# Designing a minibinder against a DUF3575 domain-containing protein

The target is a DUF3575 domain-containing protein from Flavobacteriales.

Target sequence: MKKLSLTTLLFLAVSTCSWSQQYKTAVGIKGGYPSLGGLDIKHFLRPGFAVEGTIGGFSNTLLISALAEVQKSLPEPTGLDWYVGVGPTLGVTSGTYILSVNGVVGVDYTFQDFPLNLSLDTGPVLSLSPIGFGWGGGLAIRYAFK

Starting binder: WEFPRAFLNAIAEQMPEKNFPLFLLAAEGVLGMIAAQEGEEGLEEAEEIMEEMVERHRRARSQ

Structure prediction before any mutation:
Amino acid sequence: MKKLSLTTLLFLAVSTCSWSQQYKTAVGIKGGYPSLGGLDIKHFLRPGFAVEGTIGGFSNTLLISALAEVQKSLPEPTGLDWYVGVGPTLGVTSGTYILSVNGVVGVDYTFQDFPLNLSLDTGPVLSLSPIGFGWGGGLAIRYAFK
Amino acid sequence: WEFPRAFLNAIAEQMPEKNFPLFLLAAEGVLGMIAAQEGEEGLEEAEEIMEEMVERHRRARSQ
């Protein structure tokens, strides 16, 4: 028998991913929600484990996000990774706070012939102050340092 | 807007020609997302930055 179920094929594909990444630190810009856009830094503390920080905002609001992310490299194409993460976002305006917890799943691509990193993610936003639920995402361009 | 401008222009100067179209597409996406929060003035600024990146890349190639 030569049939492989979809489940078996997916398991084999995931099993070929490794805990690794293409760089140790990347600095750049990220746009989207809830980050709204601004300075973005992603740094790996261990192979496949990173923290990402984003500082941005508009009008009278400053937004600061932090994400803890786990990332694995895909076997093909070279330089493409995927990640999942979770973390808080804090919004600060004239004596008032906005607080949420965000989850992300995304893809991270690092160019092989130039230290440029691109990422695209999406995920839920659980607002705690004020209470609410939303959906967010982001697109980032970073310079990668190995 | 100064950090995104400086960051993207510096990359545009050094970006290899074969990767430049993808870089431009990604930059357009990021700048568009940021500009959407600021309205028409943000869109004008984003367009200016896009034009600067192309000009910087063109000059870098002619050197």

Every structure and binding effect described here is computed, not measured.

## The binder's paired helices

Round 1. Does putting isoleucine in place of Leu8 and glutamate in place of Pro16 hurt binding?

Prediction: Yes, it does. The binder's first helix gains a beta-branched side chain, and the loop after it gains a charge. Neither this variant nor the starting design settles convincingly on the target, so contacts cannot explain the loss. The starting design remains the baseline, the best design so far, on which each round builds.

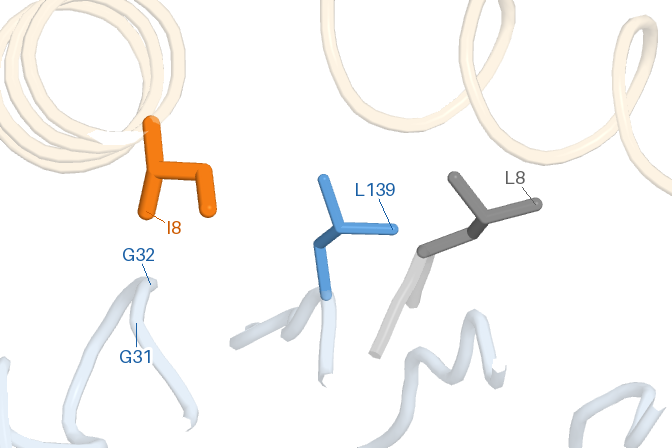
Isoleucine in place of Leu8 near target Gly31, Gly32 and Leu139, with the old binder overlaid on the new pose (old side chain gray, new orange, target blue). These views use one predicted model apiece and draw its polar contacts as dashes; the text follows the consensus of the predictions, so the two can differ.

Round 2. Is the variant with methionine in place of Pro4 and isoleucine in place of Gln37 worse at binding than the baseline?

Prediction: Yes, worse. Each helix gains hydrophobic surface, yet no dependable binding position emerges. Both substitutions are dropped.

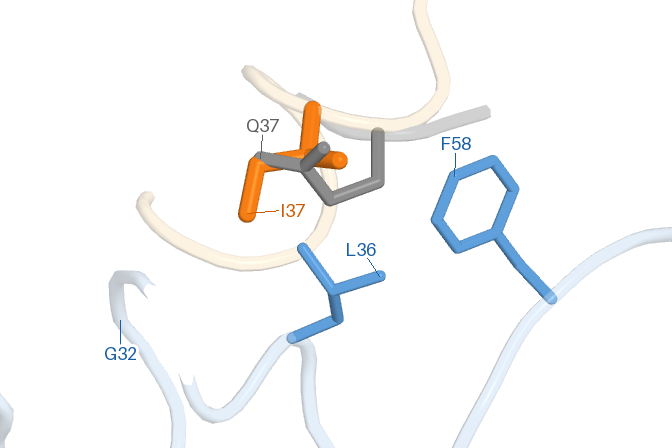
Isoleucine in place of Gln37, near target Gly32, Leu36 and Phe58.

Round 3. How does leucine in place of both Phe3 and Phe23 affect the thermodynamic favourability of binding?

Prediction: It goes down. Each helix trades a broad aromatic ring for a smaller aliphatic group. Lost packing surface may matter, but the binder's placement is too uncertain to tell. The phenylalanines stay.

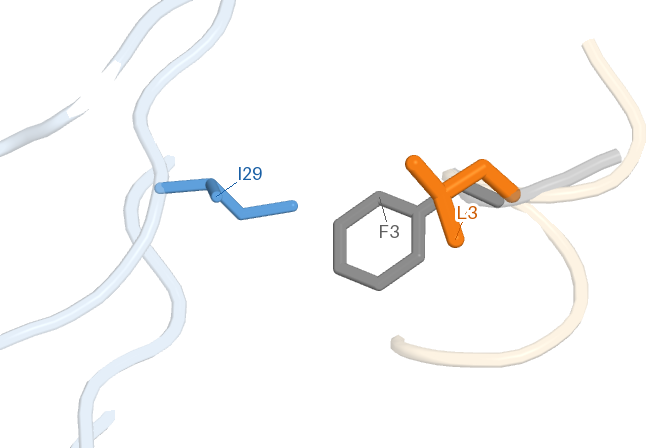
Leucine in place of Phe3 near target Ile29, with the old binder overlaid on the new pose.

Round 4. Does binding suffer with methionine in place of Gln14 and glutamine in place of Val30?

Prediction: Yes, it suffers. The first helix loses a polar amide and the second gains one. With no trustworthy interface to inspect, we cannot blame either substitution, and neither is kept.

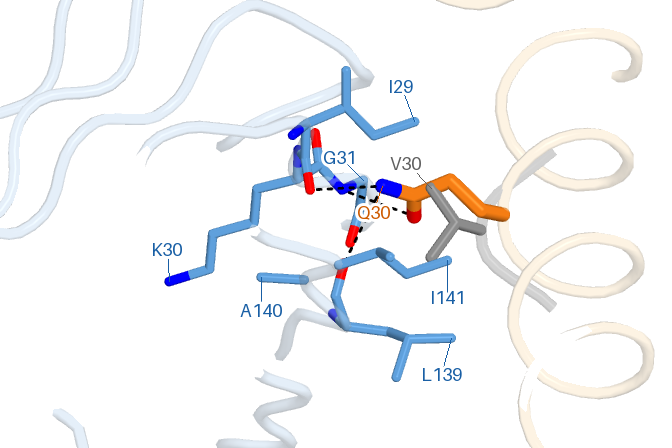
Glutamine in place of Val30, near target Ile29, Leu139 and Ile141.

Round 5. With leucine in place of Phe3 and Val30, serine in place of Met15 and isoleucine in place of Ala26, is binding worse than the baseline's?

Prediction: Yes, worse. Side chains grow on the second helix and shrink on the first helix and loop. The docking remains unresolved, and the baseline stands.

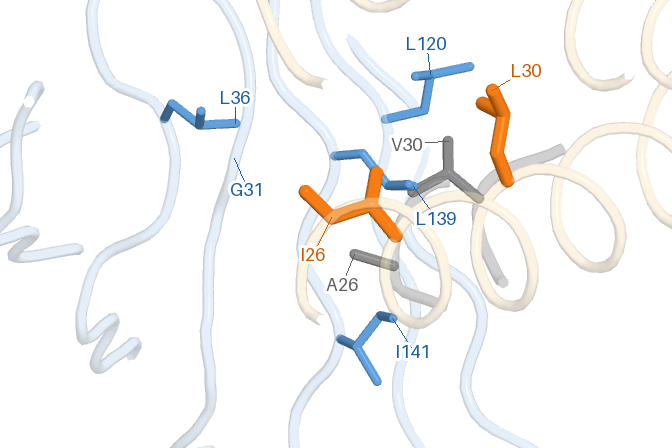
Leucine in place of Val30 and isoleucine in place of Ala26 near target Leu139 and Ile141, with the old binder overlaid on the new pose.

## The connecting loop and its flanking helices

Round 6. What does leucine in place of Pro16 do to the favourability of binding?

Prediction: It lowers it. This substitution comes alone, so the loss belongs to this loop position, although we have no reliable contacts to compare. Proline stays.

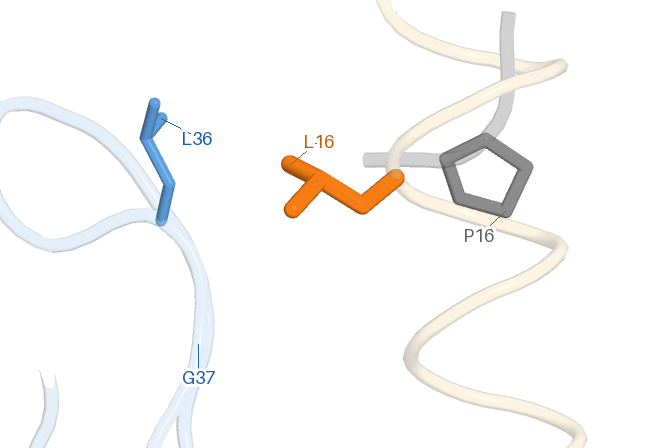
Leucine in place of Pro16 near target Leu36 and Gly37, with the old binder overlaid on the new pose.

Round 7. Does arginine in place of Pro16 hurt binding?

Prediction: Yes, it hurts too. Placement is still uncertain, but since both a hydrophobic and a charged replacement lose, we might infer that proline's restricted backbone helps shape the loop. Arginine is dropped.

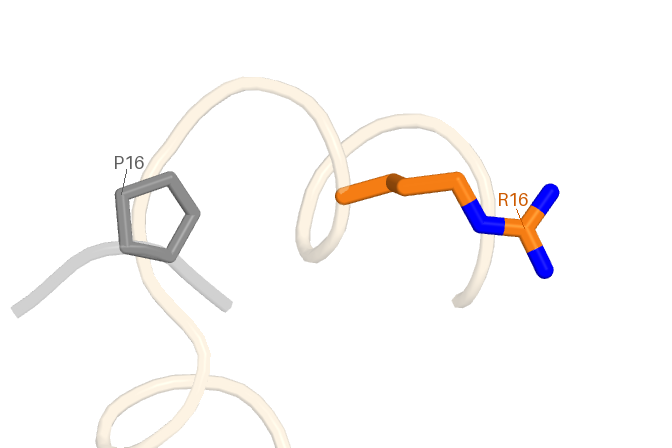
Arginine in place of Pro16, with the old binder overlaid on the new pose and no target residue close enough to draw.

Round 8. Is a binder with serine in place of Phe3 and histidine in place of Ile11 worse than the baseline?

Prediction: Yes, it binds less well. Two hydrophobic positions on the first helix turn polar, and no credible pose shows what they would touch. We keep neither.

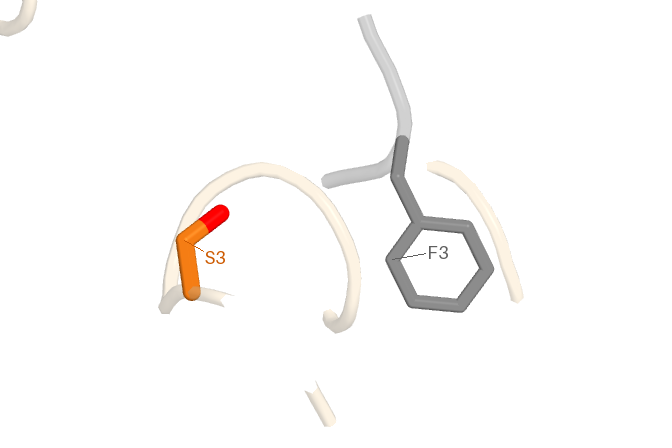
Serine in place of Phe3, with the old binder overlaid on the new pose and no target residue within drawing range.

Round 9. How does the favourability of binding respond to valine in place of Met15 and methionine in place of Pro16?

Prediction: It falls. The complex remains poorly defined, though another loss without proline fits our inference about loop shape. Valine may share the blame. The baseline is unchanged.

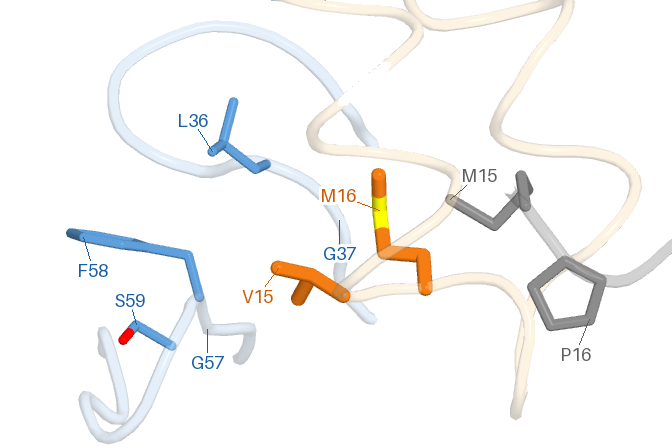
Valine in place of Met15 and methionine in place of Pro16 near target Leu36 and Phe58, with the old binder overlaid on the new pose.

Round 10. Does it hurt binding to put methionine in place of Ile11, arginine in place of Gln14, aspartate in place of Asn19 and phenylalanine in place of Ile34?

Prediction: No, it helps. The binder now takes a well-defined position. On its first helix, Met11 nestles against target Phe114, Leu116 and Tyr143, while Arg14 leans on that same Phe114. On its second, Phe34 covers target Ile29, Lys30, Gly31 and Gly37. Binder Asp19 meets target Phe111 but sits near the like charge of target Asp113.

Flexible methionine plausibly adapts to the hydrophobic cluster, while the target's glycines leave room for a flat ring to approach the backbone. No single substitution can take the credit, and all four enter the new baseline.

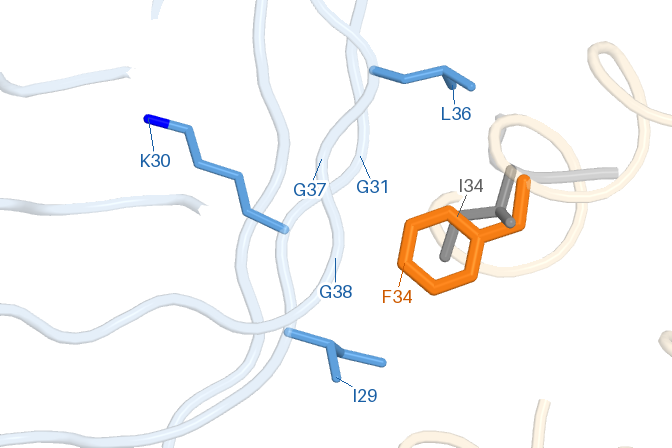
Phenylalanine in place of Ile34, near target Ile29, Lys30, Gly31 and Gly37.

## The target's strands and the loop around Phe114

Round 11. Is the variant with histidine in place of Phe3 and proline in place of Met33 worse at binding than the baseline?

Prediction: Yes, worse. In the baseline, Phe3 rests on target Ile29 and Leu39, and Met33 on target Gly31, Gly32 and Leu139. The variant loses its clear placement, perhaps because proline disrupts the second helix or histidine is too polar for its patch. Both are discarded.

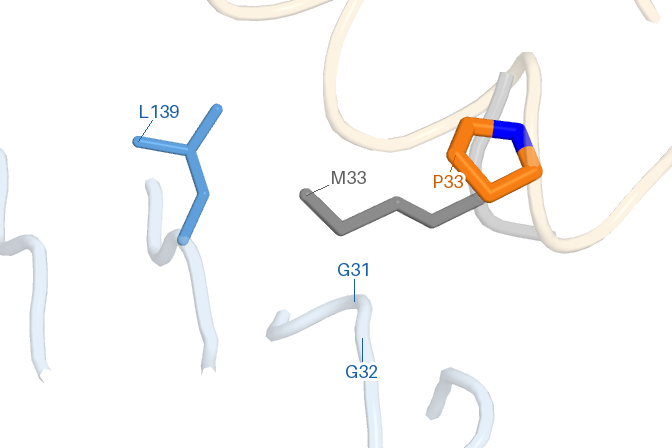
Proline in place of Met33, near target Gly31, Gly32 and Leu139.

Round 12. How is the favourability of binding affected by leucine in place of Arg14 and glutamate in place of Asp19?

Prediction: It is essentially unaffected. Leucine touches target Phe114 as arginine does, suggesting that hydrocarbon supplies this contact. Glutamate keeps both the contact with target Phe111 and the like charge near target Asp113. Elsewhere, binder Gln37 gains a hydrogen bond to the backbone of target Leu36, without an overall benefit. The baseline stays.

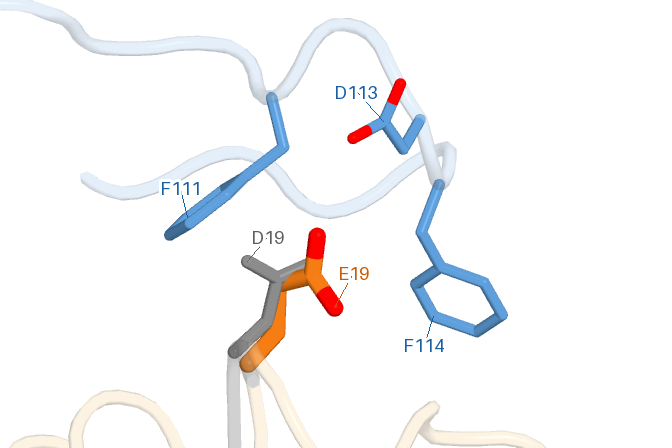
Glutamate in place of Asp19, near target Phe111, Asp113 and Phe114.

## The binder's contact face and its margins

Round 13. Do histidine in place of Glu2 and glycine in place of Ala10 hurt binding?

Prediction: No, they help. Neither of these first-helix positions holds a lasting contact with the target, before or after. Binder Gln37 gains the hydrogen bond to the backbone of target Leu36, but that also appears in round 12 without improvement, so the contacts leave this gain unexplained. Both substitutions join the baseline.

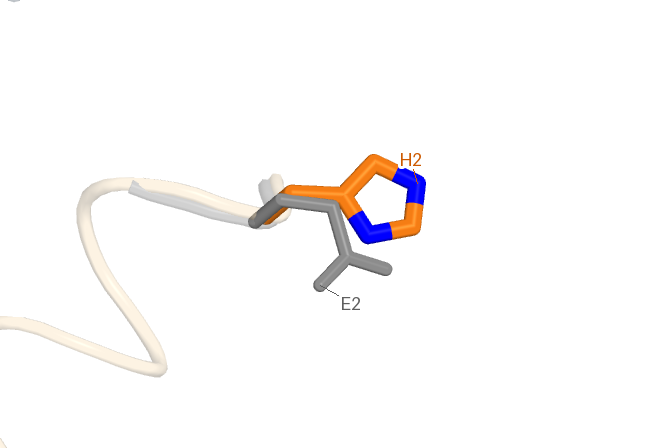
Histidine in place of Glu2, with no target residue near enough to show.

Round 14. Is binding worse than the baseline's with glutamate in place of Phe3, isoleucine in place of Phe23, phenylalanine in place of Ala26 and tyrosine in place of Gln37?

Prediction: Yes, far worse. In the baseline, Phe23 lies against target Leu116 and Ile141, Ala26 against target Leu118 and Ile141, and Gln37 against target Leu36 and Phe58. The variant no longer docks convincingly. A ring may not fit where alanine sits, tyrosine may forfeit glutamine's hydrogen bond, and glutamate would bring charge to target Ile29 and Leu39. None is kept.

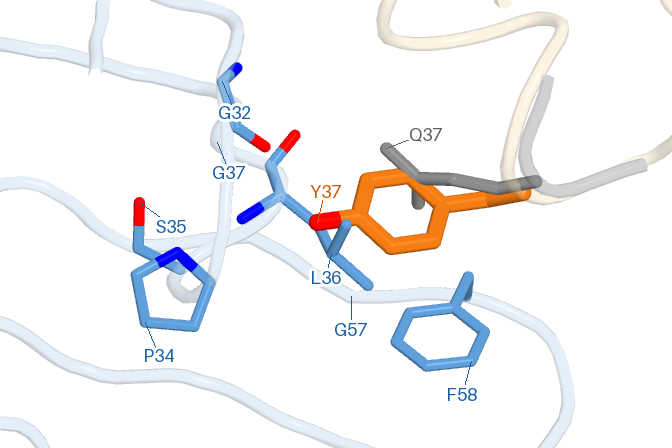
Tyrosine in place of Gln37 near target Leu36 and Phe58, with the variant overlaid on the earlier pose.

Round 15. What happens to the favourability of binding with serine in place of Asn9, glutamine in place of Val30, isoleucine in place of Phe34 and tyrosine in place of Gln37?

Prediction: It drops sharply. The binder's placement becomes uncertain. Baseline Asn9 has no persistent target contact, but Val30 sits among target Ile29, Leu139 and Ile141, probably a costly place to bury an amide. The binder also gives up the Phe34 ring over target Gly31, Gly37 and Gly38, and its hydrogen-bonding Gln37. We retain the baseline.

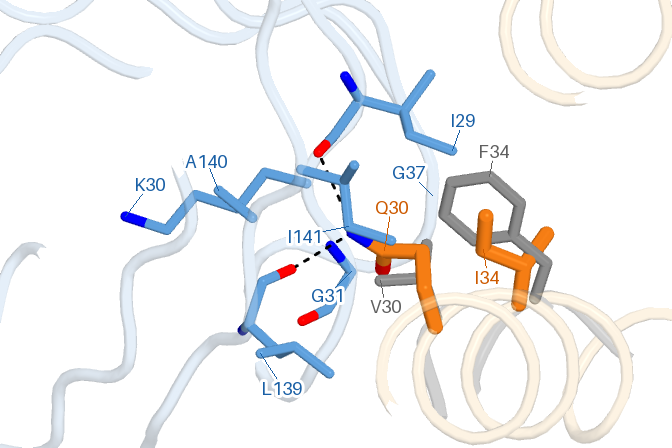
Glutamine in place of Val30 and isoleucine in place of Phe34, near target Ile29, Gly31, Leu139 and Ile141.

Round 16. Is binding hurt by leucine in place of Phe7, glutamine in place of Met15, valine in place of Ala26 and tryptophan in place of Met33?

Prediction: Yes, badly. Baseline Phe7 spans target Gly28, Ile29, Ile141, Arg142 and Tyr143, while Met15 touches target Phe114 and Leu116. Their replacements offer less hydrophobic surface, whereas valine may crowd target Leu118 and Ile141, and tryptophan target Gly31 and Leu139. No reliable pose survives to distinguish these causes, and all four are dropped.

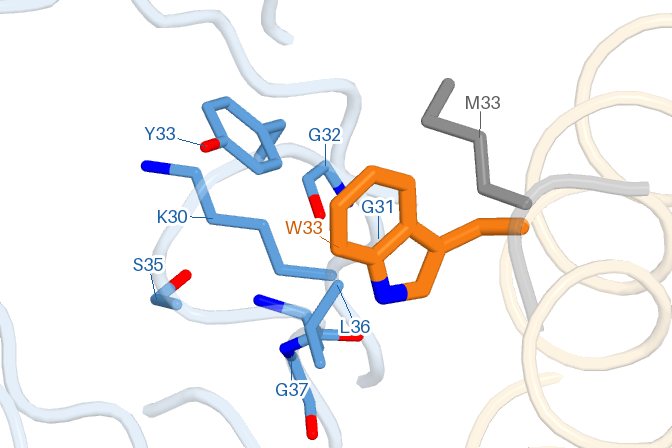
Tryptophan in place of Met33 near target Gly31, Gly32 and Leu36, with the variant overlaid on the earlier pose.

Round 17. Is the variant with leucine in place of Phe7 and asparagine in place of Asp19 a worse binder than the baseline?

Prediction: Yes, worse. Leucine still reaches target Gly28 and Ile29 but misses Ile141, Arg142 and Tyr143. Asparagine replaces the like-charge pairing with a hydrogen bond to target Asp113, and binder Met33 picks up target Gly32. Those changes look helpful, so the missing ring is the likelier cause, though it is not tested alone. The baseline holds.

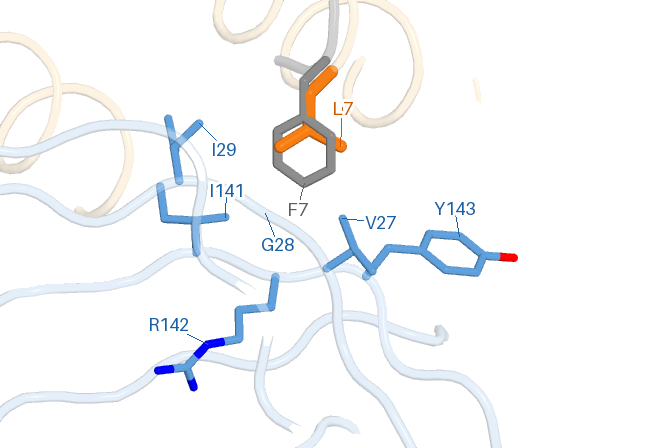
Leucine in place of Phe7, near target Gly28, Ile29, Ile141, Arg142 and Tyr143.

Round 18. How does serine in place of Trp1 affect the thermodynamic favourability of binding?

Prediction: It goes up greatly. Neither side chain at the binder's amino terminus steadily touches the target, and binder Phe7 even loses contact with target Tyr143. Shedding a large hydrophobic group with no target partner may help, but the contacts do not explain the gain. Serine is kept.

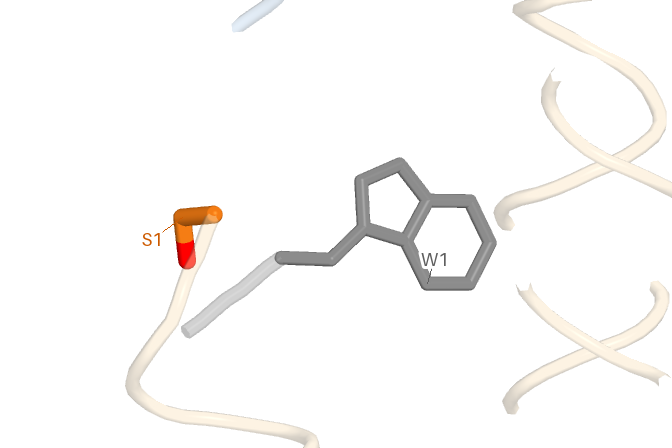
Serine in place of Trp1, with no target residue close enough to draw.

## The whole interface

The best design comes from round 18 and carries Ser1, His2, Gly10, Met11, Arg14, Asp19 and Phe34. It is predicted to bind far better than the starting design, through a confidently modelled interface.

Final binder: SHFPRAFLNGMAERMPEKDFPLFLLAAEGVLGMFAAQEGEEGLEEAEEIMEEMVERHRRARSQ

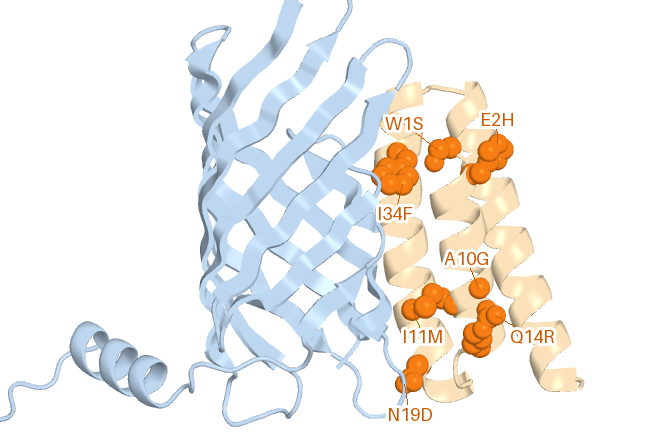
The final complex, with the target pale blue, the binder pale orange and side chains that differ from the start as orange spheres.

So what does this target want? The predictions favour a hydrophobic face laid across its strands. Binder Phe3, Phe7 and Phe23 supply rings for target Ile29, Leu39, Leu116 and Ile141, with compact side chains at binder positions 26 and 30. Binder Met33 and Phe34 cover the glycine-rich patch, and Gln37 offers an amide to the backbone of target Leu36. Around target Phe114, the favoured design has methionines at 11 and 15 and proline at 16, while position 14 appears to accept arginine or leucine. Away from the interface, serine is strongly favoured over tryptophan at position 1.

The predictions argue against replacing binder Pro16, shrinking the contacting rings, making the hydrophobic face polar, enlarging Ala26, or putting proline or tryptophan at 33. Apart from Pro16, these warnings rest on combined substitutions, so each is an inference.